Substitutions in a minibinder against phosphoglycerate mutase

A site that mixes exposed hydrophobic side chains with charged and polar groups poses a chemical problem: a binder must cover the greasy parts while compensating any polar group it takes away from water. The site studied here, on the 2,3-bisphosphoglycerate-dependent phosphoglycerate mutase of Hyphomicrobiales, spread such a mixture across loops and helices.

Target sequence: MGARTIRFLVGLAAGFLVLPHPVSAQEVIYIVRHSDPPSTLNLDEILDETPLSESGQQRAKMLAERLKDAGVTAIYATQATRTVETAEPLAKTRGLEIRVHSYEDSDGLVRLLRSENGRDRVLVVGHWSTIPEILKALGYPEEVKIERSAYDNLFVVVPKEEQAPIVLHLHY

Starting binder, 65 residues: MELDLPDKKIVIEKDKDGNIVTIIYDKKLKIVTVKDENGEILLQFDADDYPFDKVYEELKKKFNL

The two are predicted to dock like this:
Amino acid sequence: MGARTIRFLVGLAAGFLVLPHPVSAQEVIYIVRHSDPPSTLNLDEILDETPLSESGQQRAKMLAERLKDAGVTAIYATQATRTVETAEPLAKTRGLEIRVHSYEDSDGLVRLLRSENGRDRVLVVGHWSTIPEILKALGYPEEVKIERSAYDNLFVVVPKEEQAPIVLHLHY
Amino acid sequence: MELDLPDKKIVIEKDKDGNIVTIIYDKKLKIVTVKDENGEILLQFDADDYPFDKVYEELKKKFNL
Repeated sequence: MGARTIRFLVGLAAGFLVLPHPVSAQEVIYIVRHSDPPSTLNLDEILDETPLSESGQQRAKMLAERLKDAGVTAIYATQATRTVETAEPLAKTRGLEIRVHSYEDSDGLVRLLRSENGRDRVLVVGHWSTIPEILKALGYPEEVKIERSAYDNLFVVVPKEEQAPIVLHLHY
Repeated sequence: MELDLPDKKIVIEKDKDGNIVTIIYDKKLKIVTVKDENGEILLQFDADDYPFDKVYEELKKKFNL
């Protein structure tokens, strides 16, 4: 076995050991905040179980209409009901399940996206507080500021190999 | 008692029966955790829609602080 042949065969096997999980990038990631909660402040209405307000339900329908032709193939929300309800109109239209991830673990979400949804177009419904963390975990270098009262922000993220993603900040 | 750290706010209260209740506010994620004196989680939620001062007033009502 020549040294070149041994290195090539070992390199292929080492290539599998060195790259057991090829770096995958989603084709596009759409990131929104959950839609409008109830405006009345009391504890029963700020818990994770609290559903969207009527205006929040209308905004969730607007999201589905905006993304109807976006080719979404996977949907993630958090354990908070309002994030699930924000995604429900699109999920129903597309025949997709809504996958839940913890709002405490934005790095875990990004690892999950990279491992399970290579080349997918993904909708992520998060929170005002978690969206900056998700974008940071995706490699976006800029500080993201969202007004706490704003529920209409749409981030379109196009991952790039070995560089920061392209991020478009839109409204709906 | 209140401890205001760069990344979190910790408020230690006593209810009307003298039991210790600890409120922990994650300033980055806006997550609220309420623990009893044994460290068991009584309540946890994302509070990003509201200023913490308003959330805190509701917690005081719920736990008789």

All structures and effects on binding were computed rather than measured, and they may be mistaken. Each design was made from, and compared with, the best one so far, called the baseline.

Design 1. F45A, D49P and Y50F changed the binder's fifth strand and the loop after it. Phe45 had packed against target Leu43, Ile46 and Leu47, Asp49 had formed salt bridges with target Arg33 and Arg82, and Tyr50 had hydrogen-bonded to the backbone of target Pro38. By the model, this design was far less likely to bind. It could not be placed reliably, so lost packing, lost polar contacts and a stiffened loop all remained possible causes.

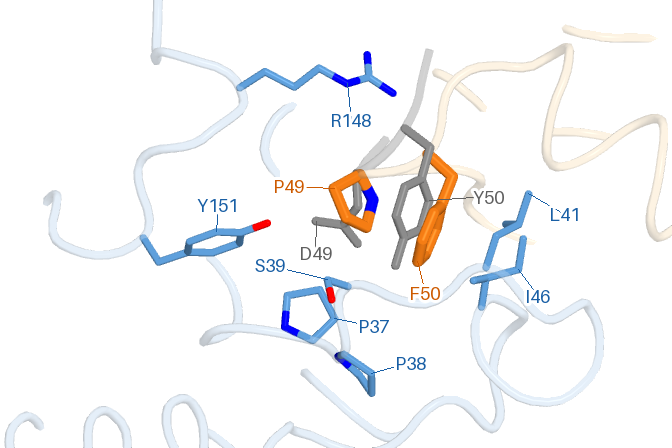
Y50F and D49P near target Pro37, Pro38 and Ile46, with old side chains in gray, new ones in orange and target residues in blue. Here and below, any dashes link polar atoms that lie close in one sampled model; only those that persist from model to model count as bonds in the text.

Design 2. L43A shortened a binder strand residue that lay against target Leu47, while E58K reversed the charge of a helix residue touching target Asn42 and Leu43. The model judged binding less likely. With no dependable pose, contacts could not show which substitution was responsible.

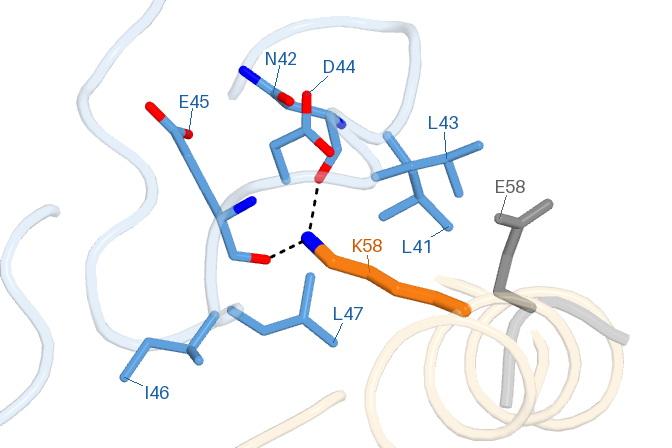
E58K beside target Leu41, Asn42 and Leu43.

Design 3. L29K replaced a loop leucine whose backbone bonded to target Ser129. D46M replaced a strand aspartate that paired with target Arg82 and hydrogen-bonded to target His127. The pair made the design far more likely to bind, by the model, and it became the baseline. Lys29 kept the backbone bond and added a salt bridge to target Glu133 and a hydrogen bond to the backbone of target Glu104. Met46 gave up the aspartate's side-chain bonds but retained backbone bonds to target Asp48, Arg82 and Tyr103, along with packing against Tyr103 and His127. A neutral side chain may have been cheaper to bury there, although its effect could not be separated from the lysine's.

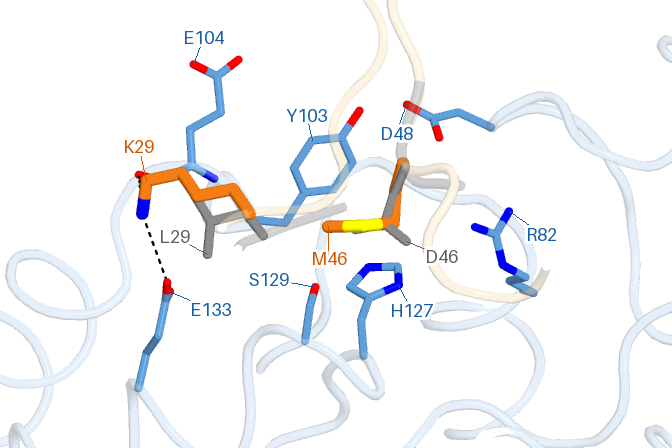
D46M and L29K with target Arg82, Tyr103, Glu104, His127 and Glu133.

Design 4. The substitutions were Q44R, D49P and V55F. Gln44 had only grazed the target, Asp49 had engaged target Arg33, His34 and Arg82, and Val55 had rested on target Ile46. Binding became far less likely in the model. Arg44 gained a salt bridge to target Glu104 and Phe55 still met Ile46, but Pro49 formed no salt bridges, and binder Asp48 lost its hydrogen bonds to target Ser129. Proline restricts the backbone and may have disturbed the loop.

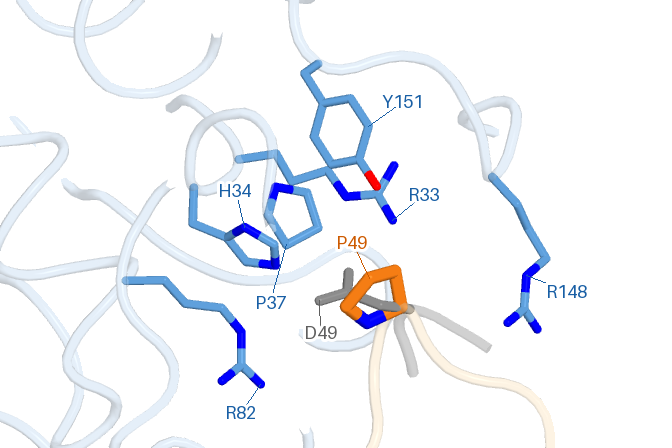
D49P among target Arg33, His34, Pro37 and Arg82.

Design 5. Y50Q, K54R and E58N altered residues that all packed against target Leu41, with Tyr50 also covering target Ile46. The result was far less likely to bind, according to the model. Gln50 and Arg54 now touched target Thr40, and Asn58 retained only target Leu43. None of them covered Leu41, suggesting that the arginine's new hydrogen bonds were a poor exchange for hydrophobic packing.

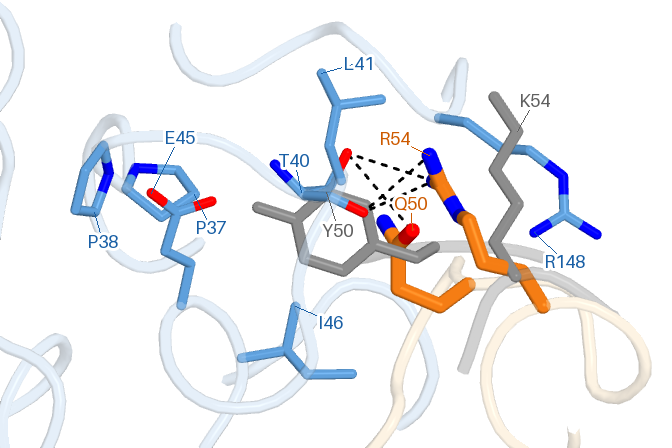
Y50Q and K54R near target Thr40, Leu41 and Ile46.

Design 6. I31T, F45A and D48E came together. Ile31 had lain against target Tyr103 and Glu104, Phe45 against the hydrophobic patch of target Leu43, Ile46 and Leu47, and binder Asp48 against target Trp128 and Ser129. The model rated this design far less likely to bind. Thr31 and Glu48 both added polar contacts, but Ala45 no longer reached the patch. Losing the ring plausibly outweighed those additions.

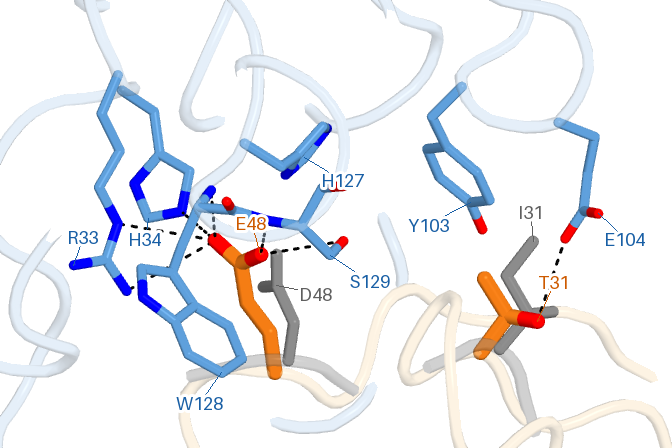
D48E and I31T with target Arg33, Tyr103, Glu104 and Trp128.

Design 7. D49H replaced the partner of target Arg33, His34 and Arg82, and K62R replaced a helix lysine resting on target Leu43. Modelled binding was far less likely. Arg62 kept its packing and added a salt bridge to target Asp44, whereas His49 only leaned on target Pro37. The ring may have suited this loop poorly, but neither substitution was tested alone.

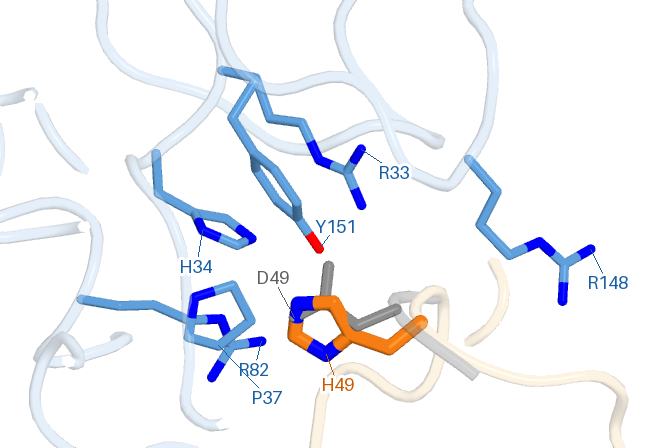
D49H near target Arg33, His34, Pro37 and Arg82.

Design 8. F45I changed the ring over the hydrophobic patch, and E58W changed the glutamate along target Leu41, Asn42 and Leu43. By the model, the design was less likely to bind. Trp58 reached target Leu41, Leu43 and Ile46, but Ile45 kept only Leu47 of the patch. Binder Tyr50 and Val55 also lost Ile46, and binder Leu59 lost Leu43. The tryptophan may have displaced its neighbours as much as it added coverage.

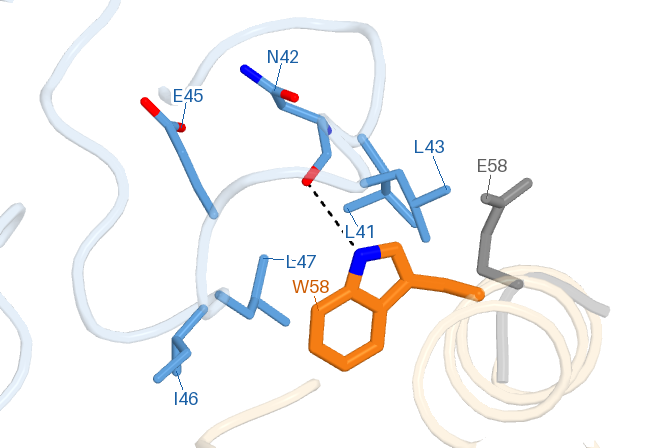
E58W beside target Leu41, Asn42, Leu43 and Ile46.

Design 9. V55N and L59V altered binder helix residues that touched target Ile46 and Leu43, respectively. They left the design far less likely to bind in the model. Asn55 scarcely reached Ile46, Val59 made no lasting contact, and binder Lys62 came off Leu43. This helix face probably needed nonpolar side chains long enough to meet the target.

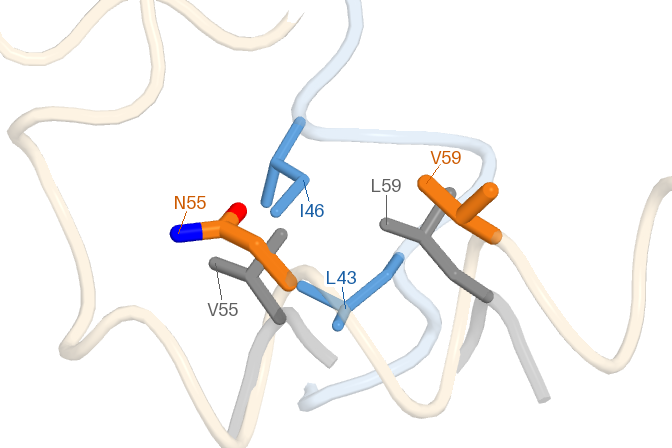
V55N and L59V with target Leu43 and Ile46.

Design 10. I31E, D48E and P51D placed acids where Ile31 had touched target Tyr103 and Glu104, binder Asp48 had bonded to target Trp128 and Ser129, and Pro51 had met target Arg148. The model found binding far less likely. Asp51 paired with Arg148 and Glu48 still bonded to Trp128 and Ser129, but Glu31 lost steady contact. Repulsion from Glu104 was a plausible contributor.

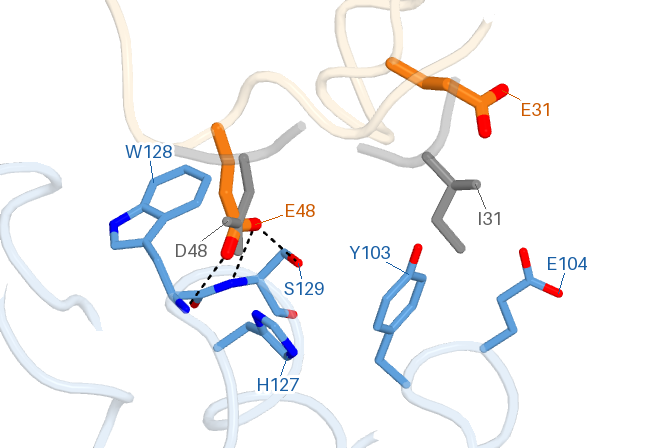
D48E and I31E near target Tyr103, Glu104, Trp128 and Ser129.

Design 11. I31E and M46R put charges at two positions that packed against target Tyr103, while D49P removed the acid facing target Arg33 and Arg82. This combination was far less likely to bind, by the model. No trustworthy pose emerged, so the cost of burying charges or constraining the loop remained conjecture.

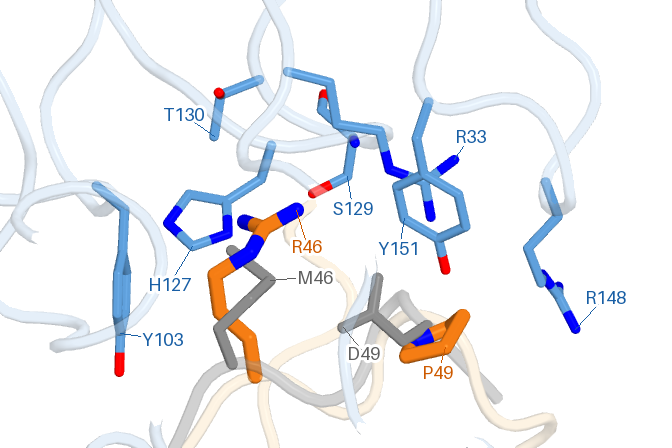
M46R and D49P, laid onto the baseline's pose, with target Arg33, Tyr103 and His127.

Design 12. V55E and L59V changed the helix positions facing target Ile46 and Leu43. The prediction was that binding became far less likely. The binder's placement was uncertain, but an acid and a shortened side chain would be expected to cover a greasy surface poorly, consistent with design 9.

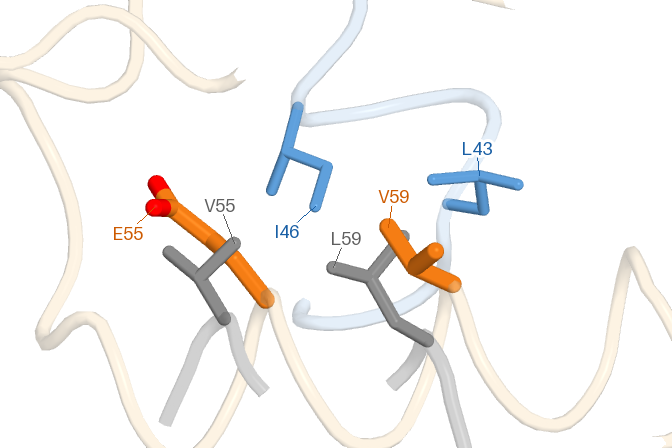
V55E and L59V with target Leu43 and Ile46.

Design 13. Q44M replaced the glutamine that brushed target Asp48, Tyr103 and Glu104, and K62V replaced the lysine on target Leu43. In the model, the design was far less likely to bind. Met44 packed against Glu104, Val62 still touched Leu43, and binder Glu58 lost a hydrogen bond to that leucine's backbone. These small changes did not explain so large a drop.

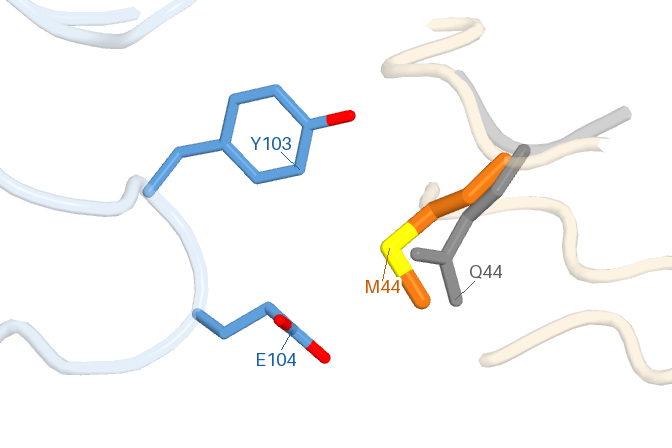
Q44M beside target Tyr103 and Glu104.

Design 14. K30I and D48E changed two binder residues on target Trp128 and Ser129, and F45S removed the ring from the hydrophobic patch. Binding was far less likely, as the model saw it. The binder shifted, Ile30 lost steady contact, Ser45 touched only target Leu47, and binder Met46 lost its backbone bond to target Asp48. Every replacement of Phe45 had accompanied a decline, suggesting an anchoring role, though none was made alone.

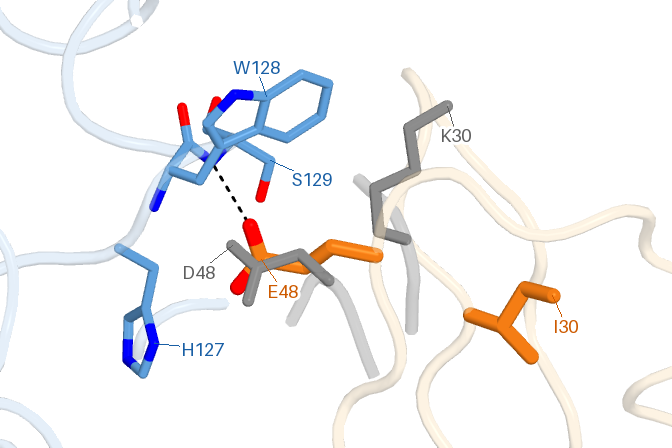
D48E and K30I with target His127, Trp128 and Ser129.

Design 15. The substitutions were K30L, M46F and D49Y. Lys30 had lain against target Trp128 and Ser129, Met46 had met target Tyr103 and His127, and Asp49 had paired with target Arg33 and Arg82. The model considered the design far less likely to bind and settled on no reliable pose. The two new rings may have crowded the interface, but there were no contacts to confirm it.

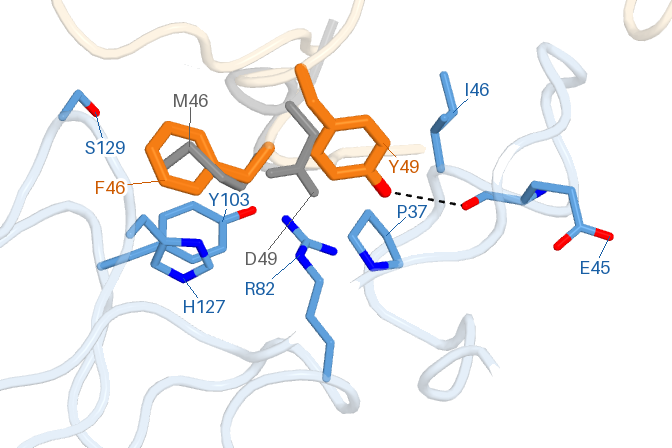
M46F and D49Y near target Pro37, Arg82, Tyr103 and His127.

Design 16. K29H, Q44K and D49Q replaced the lysine paired with target Glu133, the glutamine skimming target Glu104, and the aspartate paired with target Arg33 and Arg82. This design was more likely to bind, by the model, and became the baseline. His29 kept only the backbone bond to target Ser129, Lys44 formed a salt bridge with Glu104, and Gln49 packed against target Pro37. Binder Tyr50 moved its hydrogen bond from the backbone of target Pro38 to that of Ser39. The new charge pair may have helped, or glutamine may have been easier to bury. Either way, the salt bridges at positions 29 and 49 were dispensable in this combination, so losing those at 49 was an incomplete explanation for earlier declines.

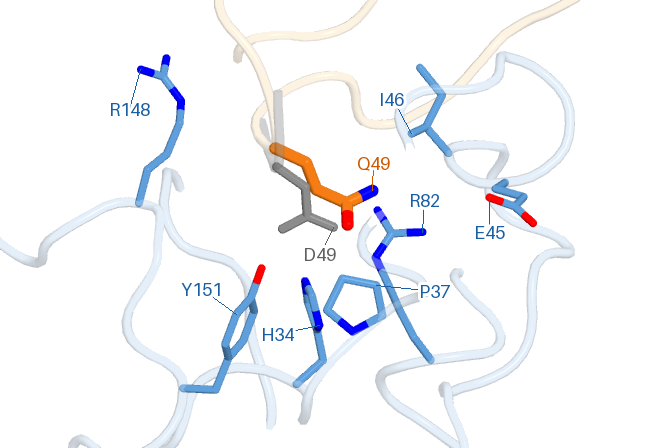
D49Q among target His34, Pro37 and Arg82.

Design 16 was the best overall and, by the model, far more likely to bind than the start, with a confidently predicted interface. Relative to the start, it carried L29H, Q44K, D46M and D49Q.

Final binder: MELDLPDKKIVIEKDKDGNIVTIIYDKKHKIVTVKDENGEILLKFMADQYPFDKVYEELKKKFNL

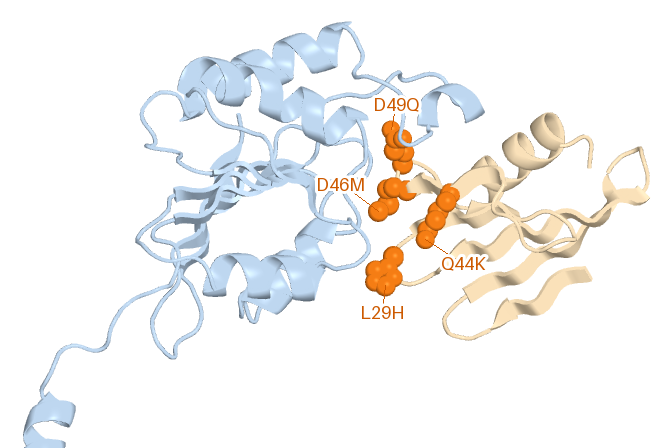
The final complex, with the target in pale blue, the binder in pale orange and side chains that differ from the start as orange spheres.

The predictions favored a binder that covered target Leu41, Leu43, Ile46 and Leu47 with aromatic Phe45 and Tyr50, aliphatic Leu43, Val55 and Leu59, and the long side chains of Lys54, Glu58 and Lys62. Around target Tyr103, they favored nonpolar Ile31 and a flexible, neutral Met46 with its backbone bonds intact. Binder Lys30, Asp48 and the backbone of residue 29 held the target's Trp128 and Ser129 loop. Lysine at binder position 44, facing target Glu104, and glutamine at 49 were favored as part of a combination.

The designs that the predictions disfavored had smaller residues at binder positions 45 or 59, polar ones at 31 or 55, branched hydrophobic ones at 30, glutamate at 48, or proline or an aromatic ring at 49, always alongside other substitutions. Added salt bridges and hydrogen bonds did not rescue designs that gave up hydrophobic packing.